# Editing an Antibody Fv Against a DUF2087 Protein

The surface covered by this antibody Fv comprised helices and neighboring loops of a DUF2087 domain-containing protein from Oscillospiraceae. All structures and binding effects described here were computed, not measured.

Target sequence: MTAPELSAQEKERILRGAVSSLSPLRLKVLPSKTAKKLVVLEAVAELFYPGETYTQAEVNARLEEIYPDPVTLRRDLVDFHFLCRTSDGARYWRPEPMQK

Starting Fv: VH: DVQLQESGPSLVKPSQTLSLTCSVTGDSIIDGLFSWIRKFPGNRLEYMGYVNIFGRIYYNPSLKSRISITRDTSKNQYYLDLNSVTTEDTATYYCANDLLDYWGQGTLVTVSA VL: DIVLTQSPATLSVTPGNSVSLSCRASQSILDDLHWYQQKSHESPRLLIKYASELESGIPSRFRGRGRGTRFRLSINSVETEDFGMYFCQQSAELPYTFGGGTKLEIK

In silico complex, binder last:
Amino acid sequence: MTAPELSAQEKERILRGAVSSLSPLRLKVLPSKTAKKLVVLEAVAELFYPGETYTQAEVNARLEEIYPDPVTLRRDLVDFHFLCRTSDGARYWRPEPMQK
Amino acid sequence: DVQLQESGPSLVKPSQTLSLTCSVTGDSIIDGLFSWIRKFPGNRLEYMGYVNIFGRIYYNPSLKSRISITRDTSKNQYYLDLNSVTTEDTATYYCANDLLDYWGQGTLVTVSA
Amino acid sequence: DIVLTQSPATLSVTPGNSVSLSCRASQSILDDLHWYQQKSHESPRLLIKYASELESGIPSRFRGRGRGTRFRLSINSVETEDFGMYFCQQSAELPYTFGGGTKLEIK
Repeated sequence: MTAPELSAQEKERILRGAVSSLSPLRLKVLPSKTAKKLVVLEAVAELFYPGETYTQAEVNARLEEIYPDPVTLRRDLVDFHFLCRTSDGARYWRPEPMQK
Repeated sequence: DVQLQESGPSLVKPSQTLSLTCSVTGDSIIDGLFSWIRKFPGNRLEYMGYVNIFGRIYYNPSLKSRISITRDTSKNQYYLDLNSVTTEDTATYYCANDLLDYWGQGTLVTVSA
Repeated sequence: DIVLTQSPATLSVTPGNSVSLSCRASQSILDDLHWYQQKSHESPRLLIKYASELESGIPSRFRGRGRGTRFRLSINSVETEDFGMYFCQQSAELPYTFGGGTKLEIK
């Protein structure tokens, strides 16, 4: 039997388990397991607009409103490829849709 | 514990396609994103690319027209295909998780006529 | 691509002595530099993540330092199980890249 990709229902259950609020977005926990972490990070990335660039301070300021440790959250967003940055951390942006 | 295991042929002829499988077992701690890395003779390591559970892929531009990374969710397996190989593709091939903290044992693939 | 240059290529040491390995990045990568050990016939083993954070299960004699372009791995009081290859790896941008390695061998 094929192990399914995460359905919209499964993504929603994971997200609801990780947040204290959806609107405004507030995380109570950042999951340690990668699949659950990816679902949360996908939702967090929506706080950033495609086509815009941000400084590290601007990224941290947005993340502080949703989680007490914005540095860890920022690292995860970059490490799991929901945000891109220059190697020196001067600018951050959302990547274009990933190639197939 | 999670375990990663590479499998596939140890010898491939030039111009053929190298095809490898990464099998993931254990109570899954790491099940979202998987990478392929290779180590050439002489200890040079090369990051080849990744695939995640959403179907997002990345390929190293050095390999872009030759590489394909896919997954079979039913088998918890991840695949590497490298087309049109030459002897310069001889290397030990590894699969690893997203943060490269869990690696498979590696499998040596020799490309020789 | 970001080039990581490790030095020295080989380090000969008597067990009990301390050593330091260097990794230099071609451009700033903040603290997105990780250290691996690879012994003969084994896969790489993560030692240090984000320049200075010791991975779980790694002995405290391993210590990482650095930020920007210059990074060091120190091993206090080298033990016989520490001999092998050491690689640095950057995660600041794709493709991830690795240093050429430092071989730690018995003197």

The prefixes H: and L: mark the binder's heavy and light chains, each numbered sequentially; unprefixed residues belong to the target. The heavy chain covered a hydrophobic patch around Ala35, Leu38, Val39 and Phe82, while the light chain met polar Arg75, Asp79, Arg85, Ser87 and Asp88. Both touched His81. Each design was an edit of the baseline, the best sequence so far.

## 1. H: leucine 33 to isoleucine

H:Leu33, in CDR-H1, only grazed Thr34 and His81. The predicted outcome of isoleucine was no real change in binding. It settled against Phe80, apparently to little benefit, and the baseline stood.

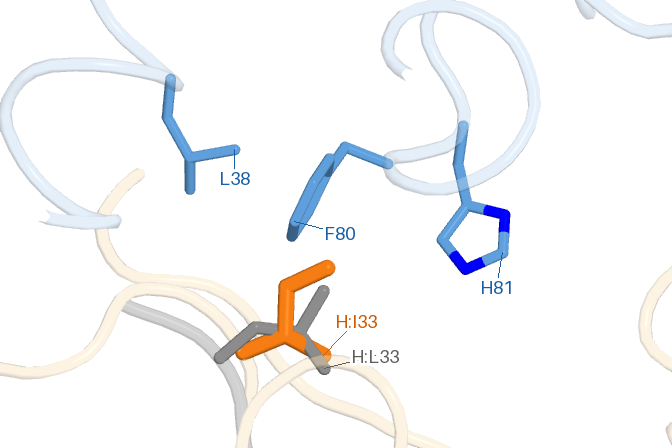
H: leucine 33 (gray) to isoleucine (orange), with target Leu38, Phe80 and His81 (blue). Each close-up shows one of several predicted models, with close polar atoms joined by dashes; some don't hold up in repeat predictions, and the text doesn't count them.

## 2. L: leucine 30 to tyrosine

L:Leu30, in CDR-L1, rested against Asp88. The computed verdict on tyrosine was reduced binding, so leucine stayed. No reliable pose emerged, though the rigid ring may have been hard to accommodate.

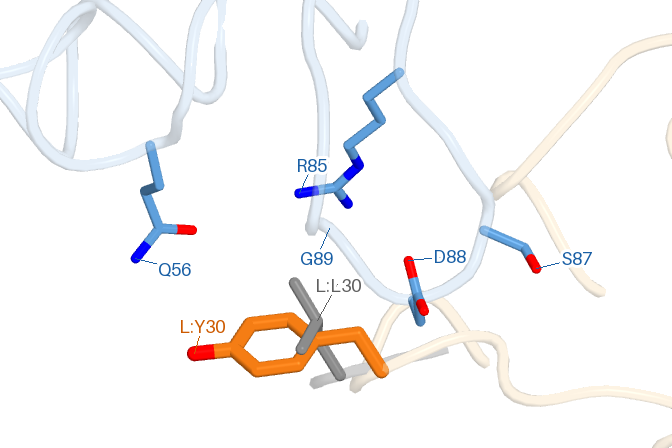
L: leucine 30 to tyrosine, with Arg85, Ser87 and Asp88.

## 3. H: arginine 56 to glutamate

H:Arg56, in CDR-H2, lay against Phe82 and Met98. With glutamate introduced, the prediction for binding was no appreciable change. Only the Met98 contact survived, suggesting that neither positive charge nor reach to Phe82 was essential here. Arginine was retained.

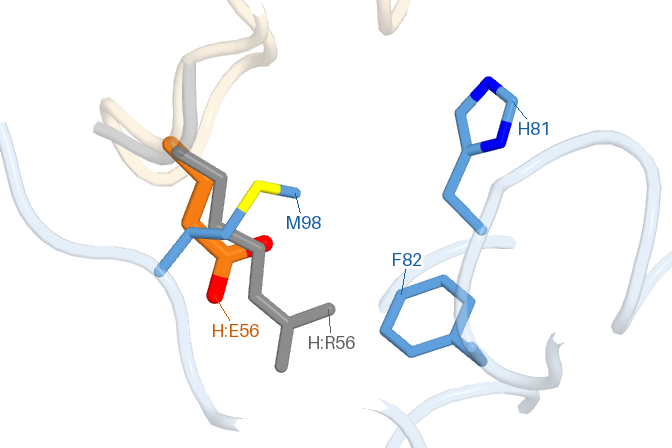
H: arginine 56 to glutamate, with His81, Phe82 and Met98.

## 4. H: glycine 32 to phenylalanine

H:Gly32, in CDR-H1, skimmed Thr34, Ala35 and Leu38. When phenylalanine was introduced, the modelled complex was weaker, and the edit was dropped. The pose was uncertain, but there was plausibly too little room for a ring beside the target helix.

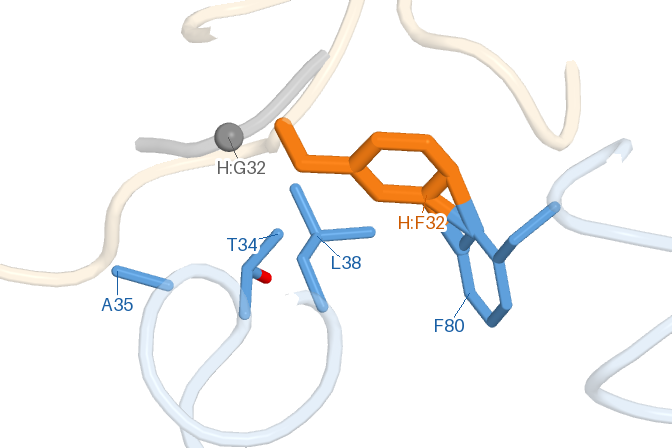
H: glycine 32 to phenylalanine, with Thr34, Ala35 and Leu38.

## 5. H: tyrosine 58 to arginine

H:Tyr58, in CDR-H2, scarcely reached Met98. For the arginine variant, predicted affinity held steady. Arginine leaned on Met98 while H:Ile57 lost Gln99, perhaps an even trade. Tyrosine stayed.

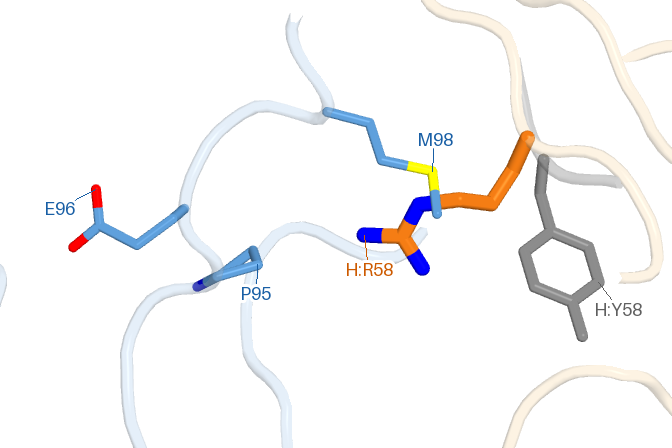
H: tyrosine 58 to arginine, with Pro95, Glu96 and Met98.

## 6. H: tyrosine 50 to lysine

H:Tyr50, in CDR-H2, pressed against His81. The predicted outcome of lysine was a large loss of binding, and the edit was discarded. Lysine could not be placed reliably; a flexible, charged chain probably made a poor substitute for a flat ring against histidine.

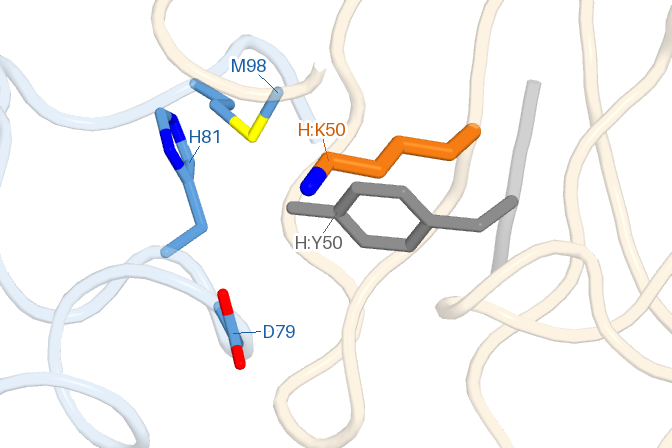
H: tyrosine 50 to lysine, with Asp79, His81 and Met98.

## 7. H: isoleucine 53 to leucine

H:Ile53, in CDR-H2, nestled against Leu6, Ala35 and Leu38. The computed verdict on leucine was essentially unchanged binding. It lost Leu38 but kept Leu6 and Ala35, so a similarly sized aliphatic group apparently sufficed. The baseline kept isoleucine.

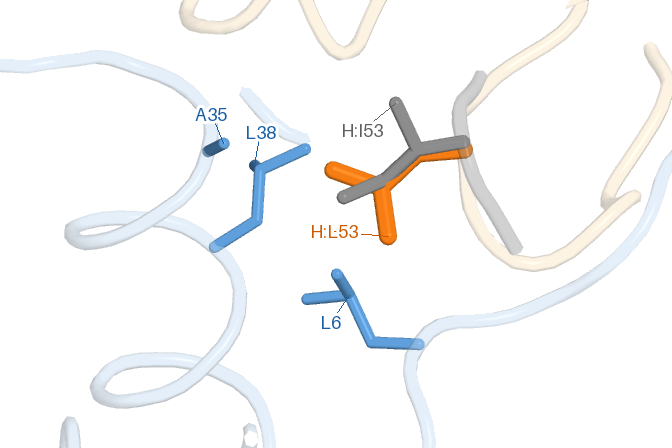
H: isoleucine 53 to leucine, with Leu6, Ala35 and Leu38.

## 8. H: tyrosine 59 to tryptophan

H:Tyr59, in CDR-H2, brushed Gln99 and Lys100. With tryptophan in place, no real change in binding was predicted, and tyrosine remained. The larger ring only grazed Gln99, and H:Ile57 lost both residues, suggesting that the target's tail contributed little.

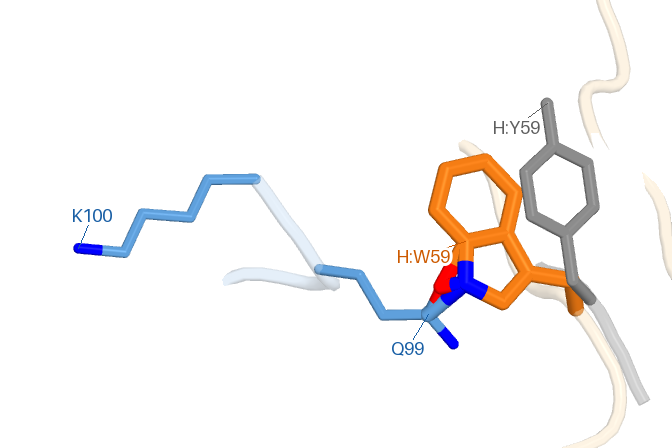
H: tyrosine 59 to tryptophan, with Gln99 and Lys100.

## 9. L: aspartate 32 to threonine

L:Asp32, in CDR-L1, formed a salt bridge with Arg85 but sat near the negative charge of Asp79. When threonine was introduced, the modelled complex was tighter, and this design became the baseline.

Threonine hydrogen-bonded to Arg85. Its neutral hydroxyl probably relieved the repulsion from Asp79 while still engaging the arginine. A salt bridge can be worth surrendering when it brings like charges together.

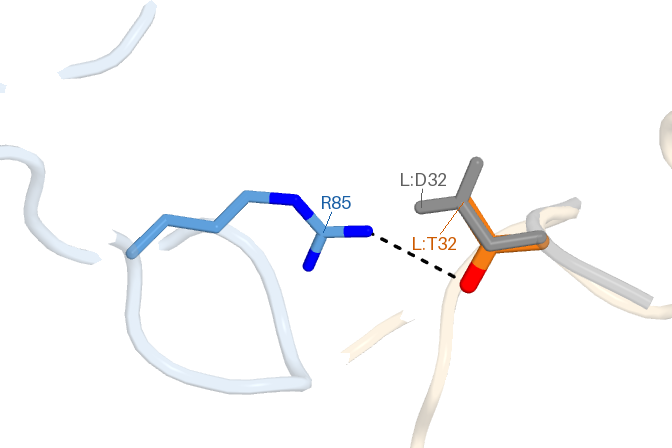
L: aspartate 32 to threonine, with Arg85.

## 10. L: leucine 30 to arginine

L:Leu30 still lay against Asp88. For the arginine variant, computed affinity held steady, and leucine was kept. Arginine preserved that packing and hydrogen-bonded to Gln56 and Tyr92. These gains were probably offset by its approach to positive Arg74 and Arg85 and by lost contacts, including the salt bridge from L:Asp31 to Arg75.

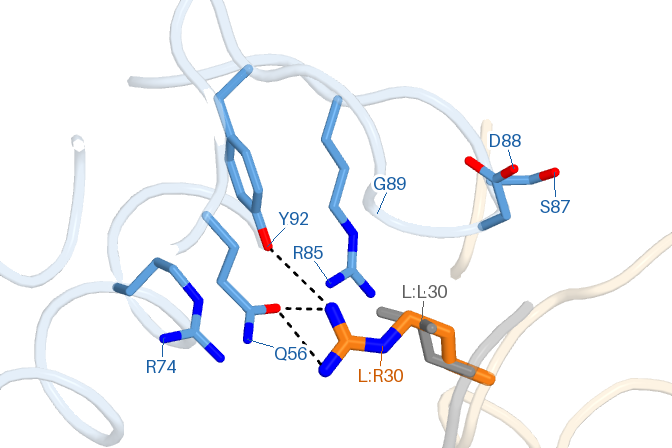
L: leucine 30 to arginine, with Gln56, Arg74, Arg85, Asp88 and Tyr92.

## 11. H: glycine 55 to tyrosine

H:Gly55, in CDR-H2, made glancing contact with Gln99 and Lys100. The predicted outcome of tyrosine was no real change in binding. The ring lay along Ala3, Pro4 and Glu5, a terminal stretch perhaps too mobile to reward packing. Glycine stayed.

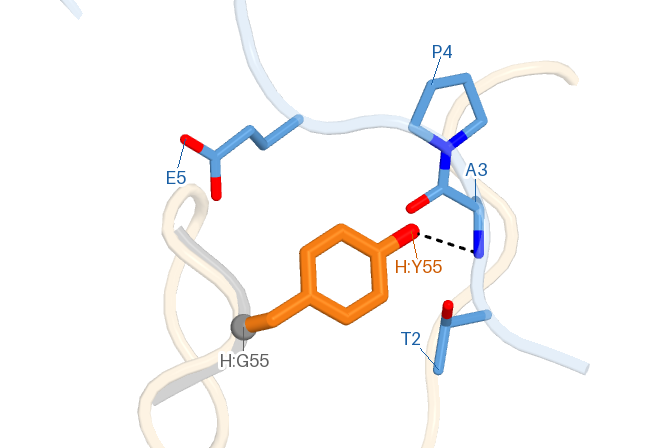
H: glycine 55 to tyrosine, with Ala3, Pro4 and Glu5.

## 12. L: tyrosine 50 to asparagine

L:Tyr50, in CDR-L2, leaned on Arg75 and hydrogen-bonded to Asp79. The computed verdict on asparagine was improved binding, and the edit joined the baseline.

Asparagine stayed against Arg75 and hydrogen-bonded to it instead of Asp79, while L:Tyr96 gained a hydrogen bond to His81. The compact amide, a good acceptor, may have suited arginine better, although heavy-chain contacts also shifted.

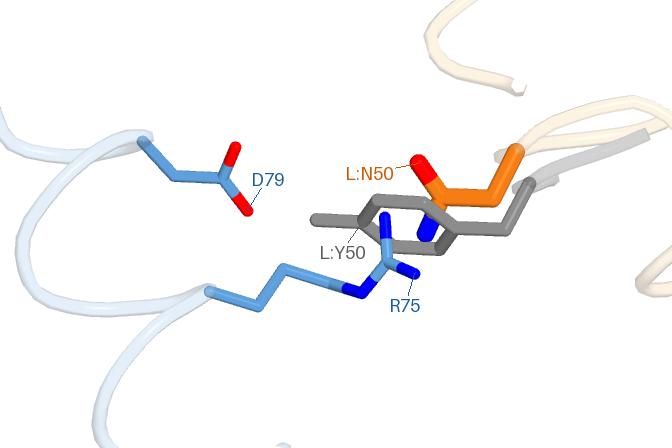
L: tyrosine 50 to asparagine, with Arg75 and Asp79.

## 13. H: isoleucine 53 to tyrosine

H:Ile53 now contacted Ala35 and Leu38. With tyrosine introduced, the prediction for binding was severe impairment, so isoleucine remained. Tyrosine touched Leu6 and Ala35, just as the tolerated leucine had. Losing Leu38 therefore seemed a less likely cause than the ring's bulk or polar hydroxyl.

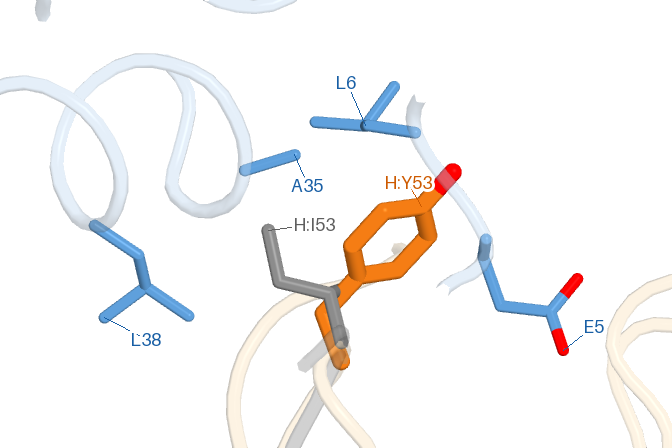
H: isoleucine 53 to tyrosine, with Leu6, Ala35 and Leu38.

## 14. L: leucine 94 to isoleucine

L:Leu94, in CDR-L3, sat against His81. When isoleucine was introduced, the modelled complex was far weaker, and the edit was rejected. No dependable pose showed why, but since the two residues are isomers, shape probably mattered beyond hydrophobicity alone.

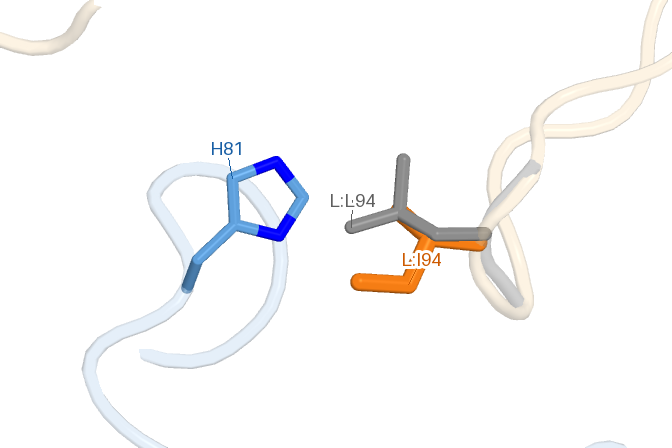
L: leucine 94 to isoleucine, overlaid on the baseline pose, with His81.

## 15. L: leucine 30 to glycine

L:Leu30 supplied packing against Asp88. For the glycine variant, predicted affinity declined sharply, and leucine stayed. Glycine merely brushed Ser87. Together with the tyrosine and arginine results, this suggested a need for a long, nonaromatic side chain against Asp88.

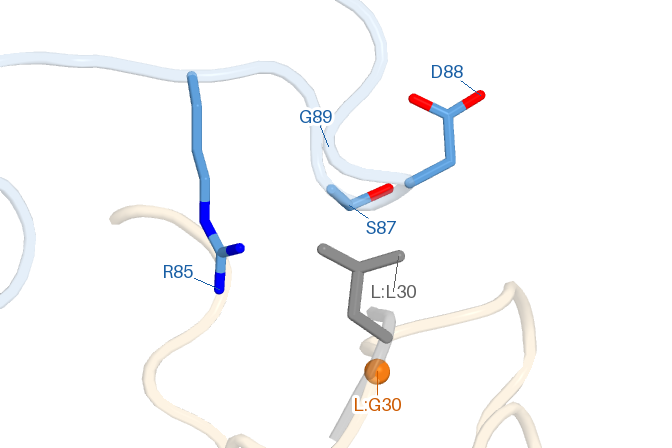
L: leucine 30 to glycine, with Arg85, Ser87 and Asp88.

## 16. H: leucine 33 to histidine

H:Leu33 now lightly touched Phe80 and His81. The predicted outcome of histidine was a loss of binding, leaving the baseline unchanged. Histidine's contacts were also marginal, while Thr34 lost H:Asp98 and bonded to the H:Ile29 backbone. These shifts offered no clear explanation, though the tolerance of isoleucine suggested an aliphatic preference.

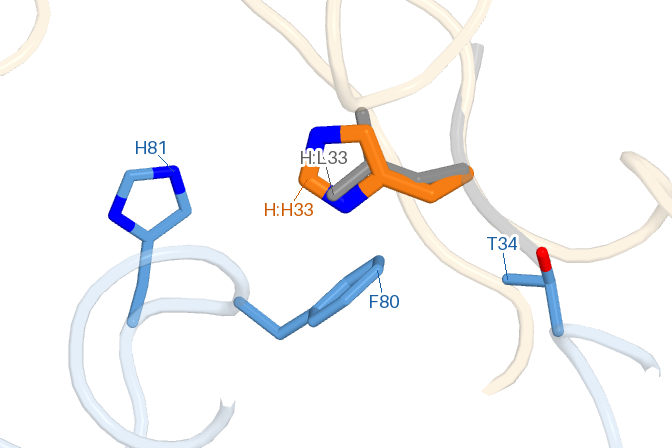
H: leucine 33 to histidine, with Thr34, Phe80 and His81.

## 17. H: asparagine 52 to aspartate

H:Asn52, in CDR-H2, hardly reached Leu38. The computed verdict on aspartate was improved binding, and the edit was carried forward.

Aspartate made no consistent target contact. However, H:Arg56 gained hydrogen bonds to the backbone of Phe80 and His81, and H:Tyr50 reached Met98. The benefit was probably indirect, with the new negative charge perhaps orienting the arginine or steadying the loop.

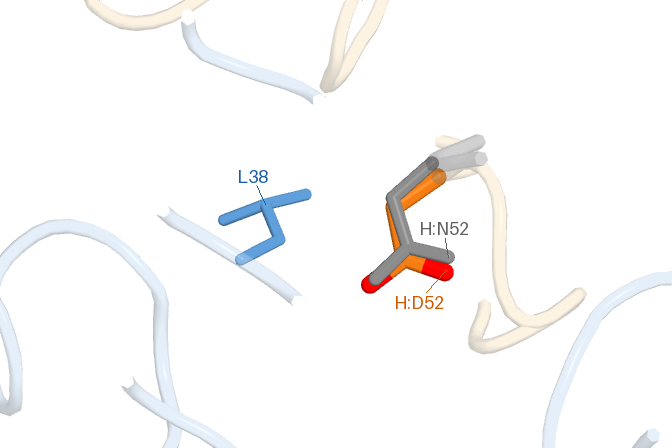
H: asparagine 52 to aspartate, with Leu38.

## 18. L: leucine 94 to asparagine

L:Leu94 still rested on His81. With asparagine introduced, binding was predicted to be severely impaired, and leucine was retained. The pose was unresolved. Asparagine branches like leucine but is polar, so this result and the isoleucine one suggested that both shape and hydrophobicity counted.

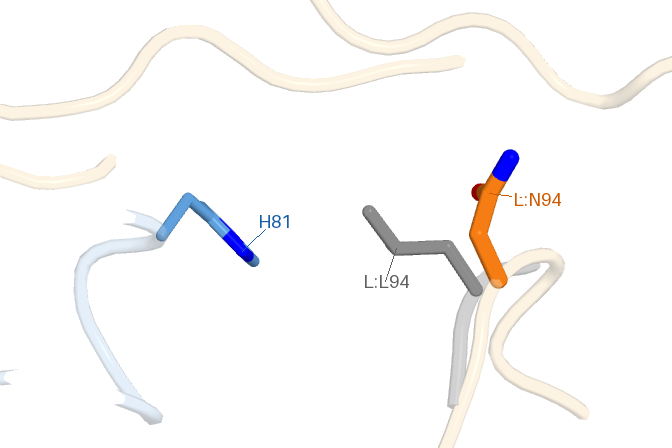
L: leucine 94 to asparagine, with His81.

## What the predictions favored

The best sequence was design 17, which combined L: aspartate 32 to threonine, L: tyrosine 50 to asparagine and H: asparagine 52 to aspartate. It was predicted to bind far better than the starting Fv, with a confidently modelled interface.

Final Fv: VH: DVQLQESGPSLVKPSQTLSLTCSVTGDSIIDGLFSWIRKFPGNRLEYMGYVDIFGRIYYNPSLKSRISITRDTSKNQYYLDLNSVTTEDTATYYCANDLLDYWGQGTLVTVSA VL: DIVLTQSPATLSVTPGNSVSLSCRASQSILDTLHWYQQKSHESPRLLIKNASELESGIPSRFRGRGRGTRFRLSINSVETEDFGMYFCQQSAELPYTFGGGTKLEIK

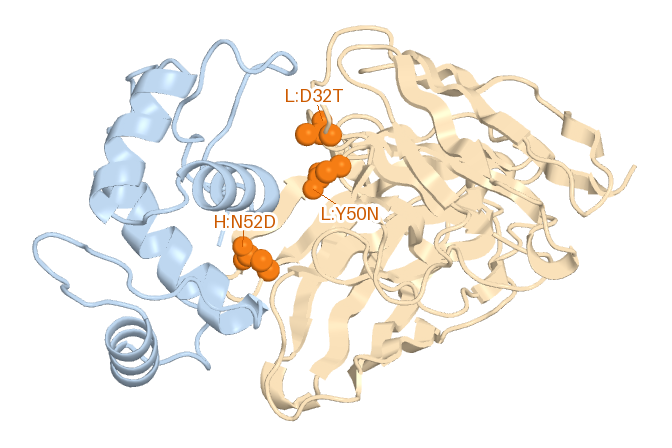
The final complex, with the target pale blue, the binder pale orange and the edited side chains as orange spheres.

On the hydrophobic patch, the predictions favored a medium-sized aliphatic residue at H:53, beside H:Phe54, which went untested but covered Leu38, Val39, Glu42 and Phe82. Around His81 they favored aromatic H:Tyr50 and the particular shape of L:Leu94, with H:Asp52 apparently supporting H:Arg56. On the polar side they favored small, neutral hydrogen-bonding residues, L:Thr32 at Arg85 and L:Asn50 at Arg75, with L:Leu30 against Asp88.

The predictions argued against rings at H:32, H:33, H:53 and L:30, lysine at H:50, negative charge at L:32, removing the L:30 side chain, and even conservative replacement of L:Leu94. Extra contacts with the target's ends brought no predicted gain.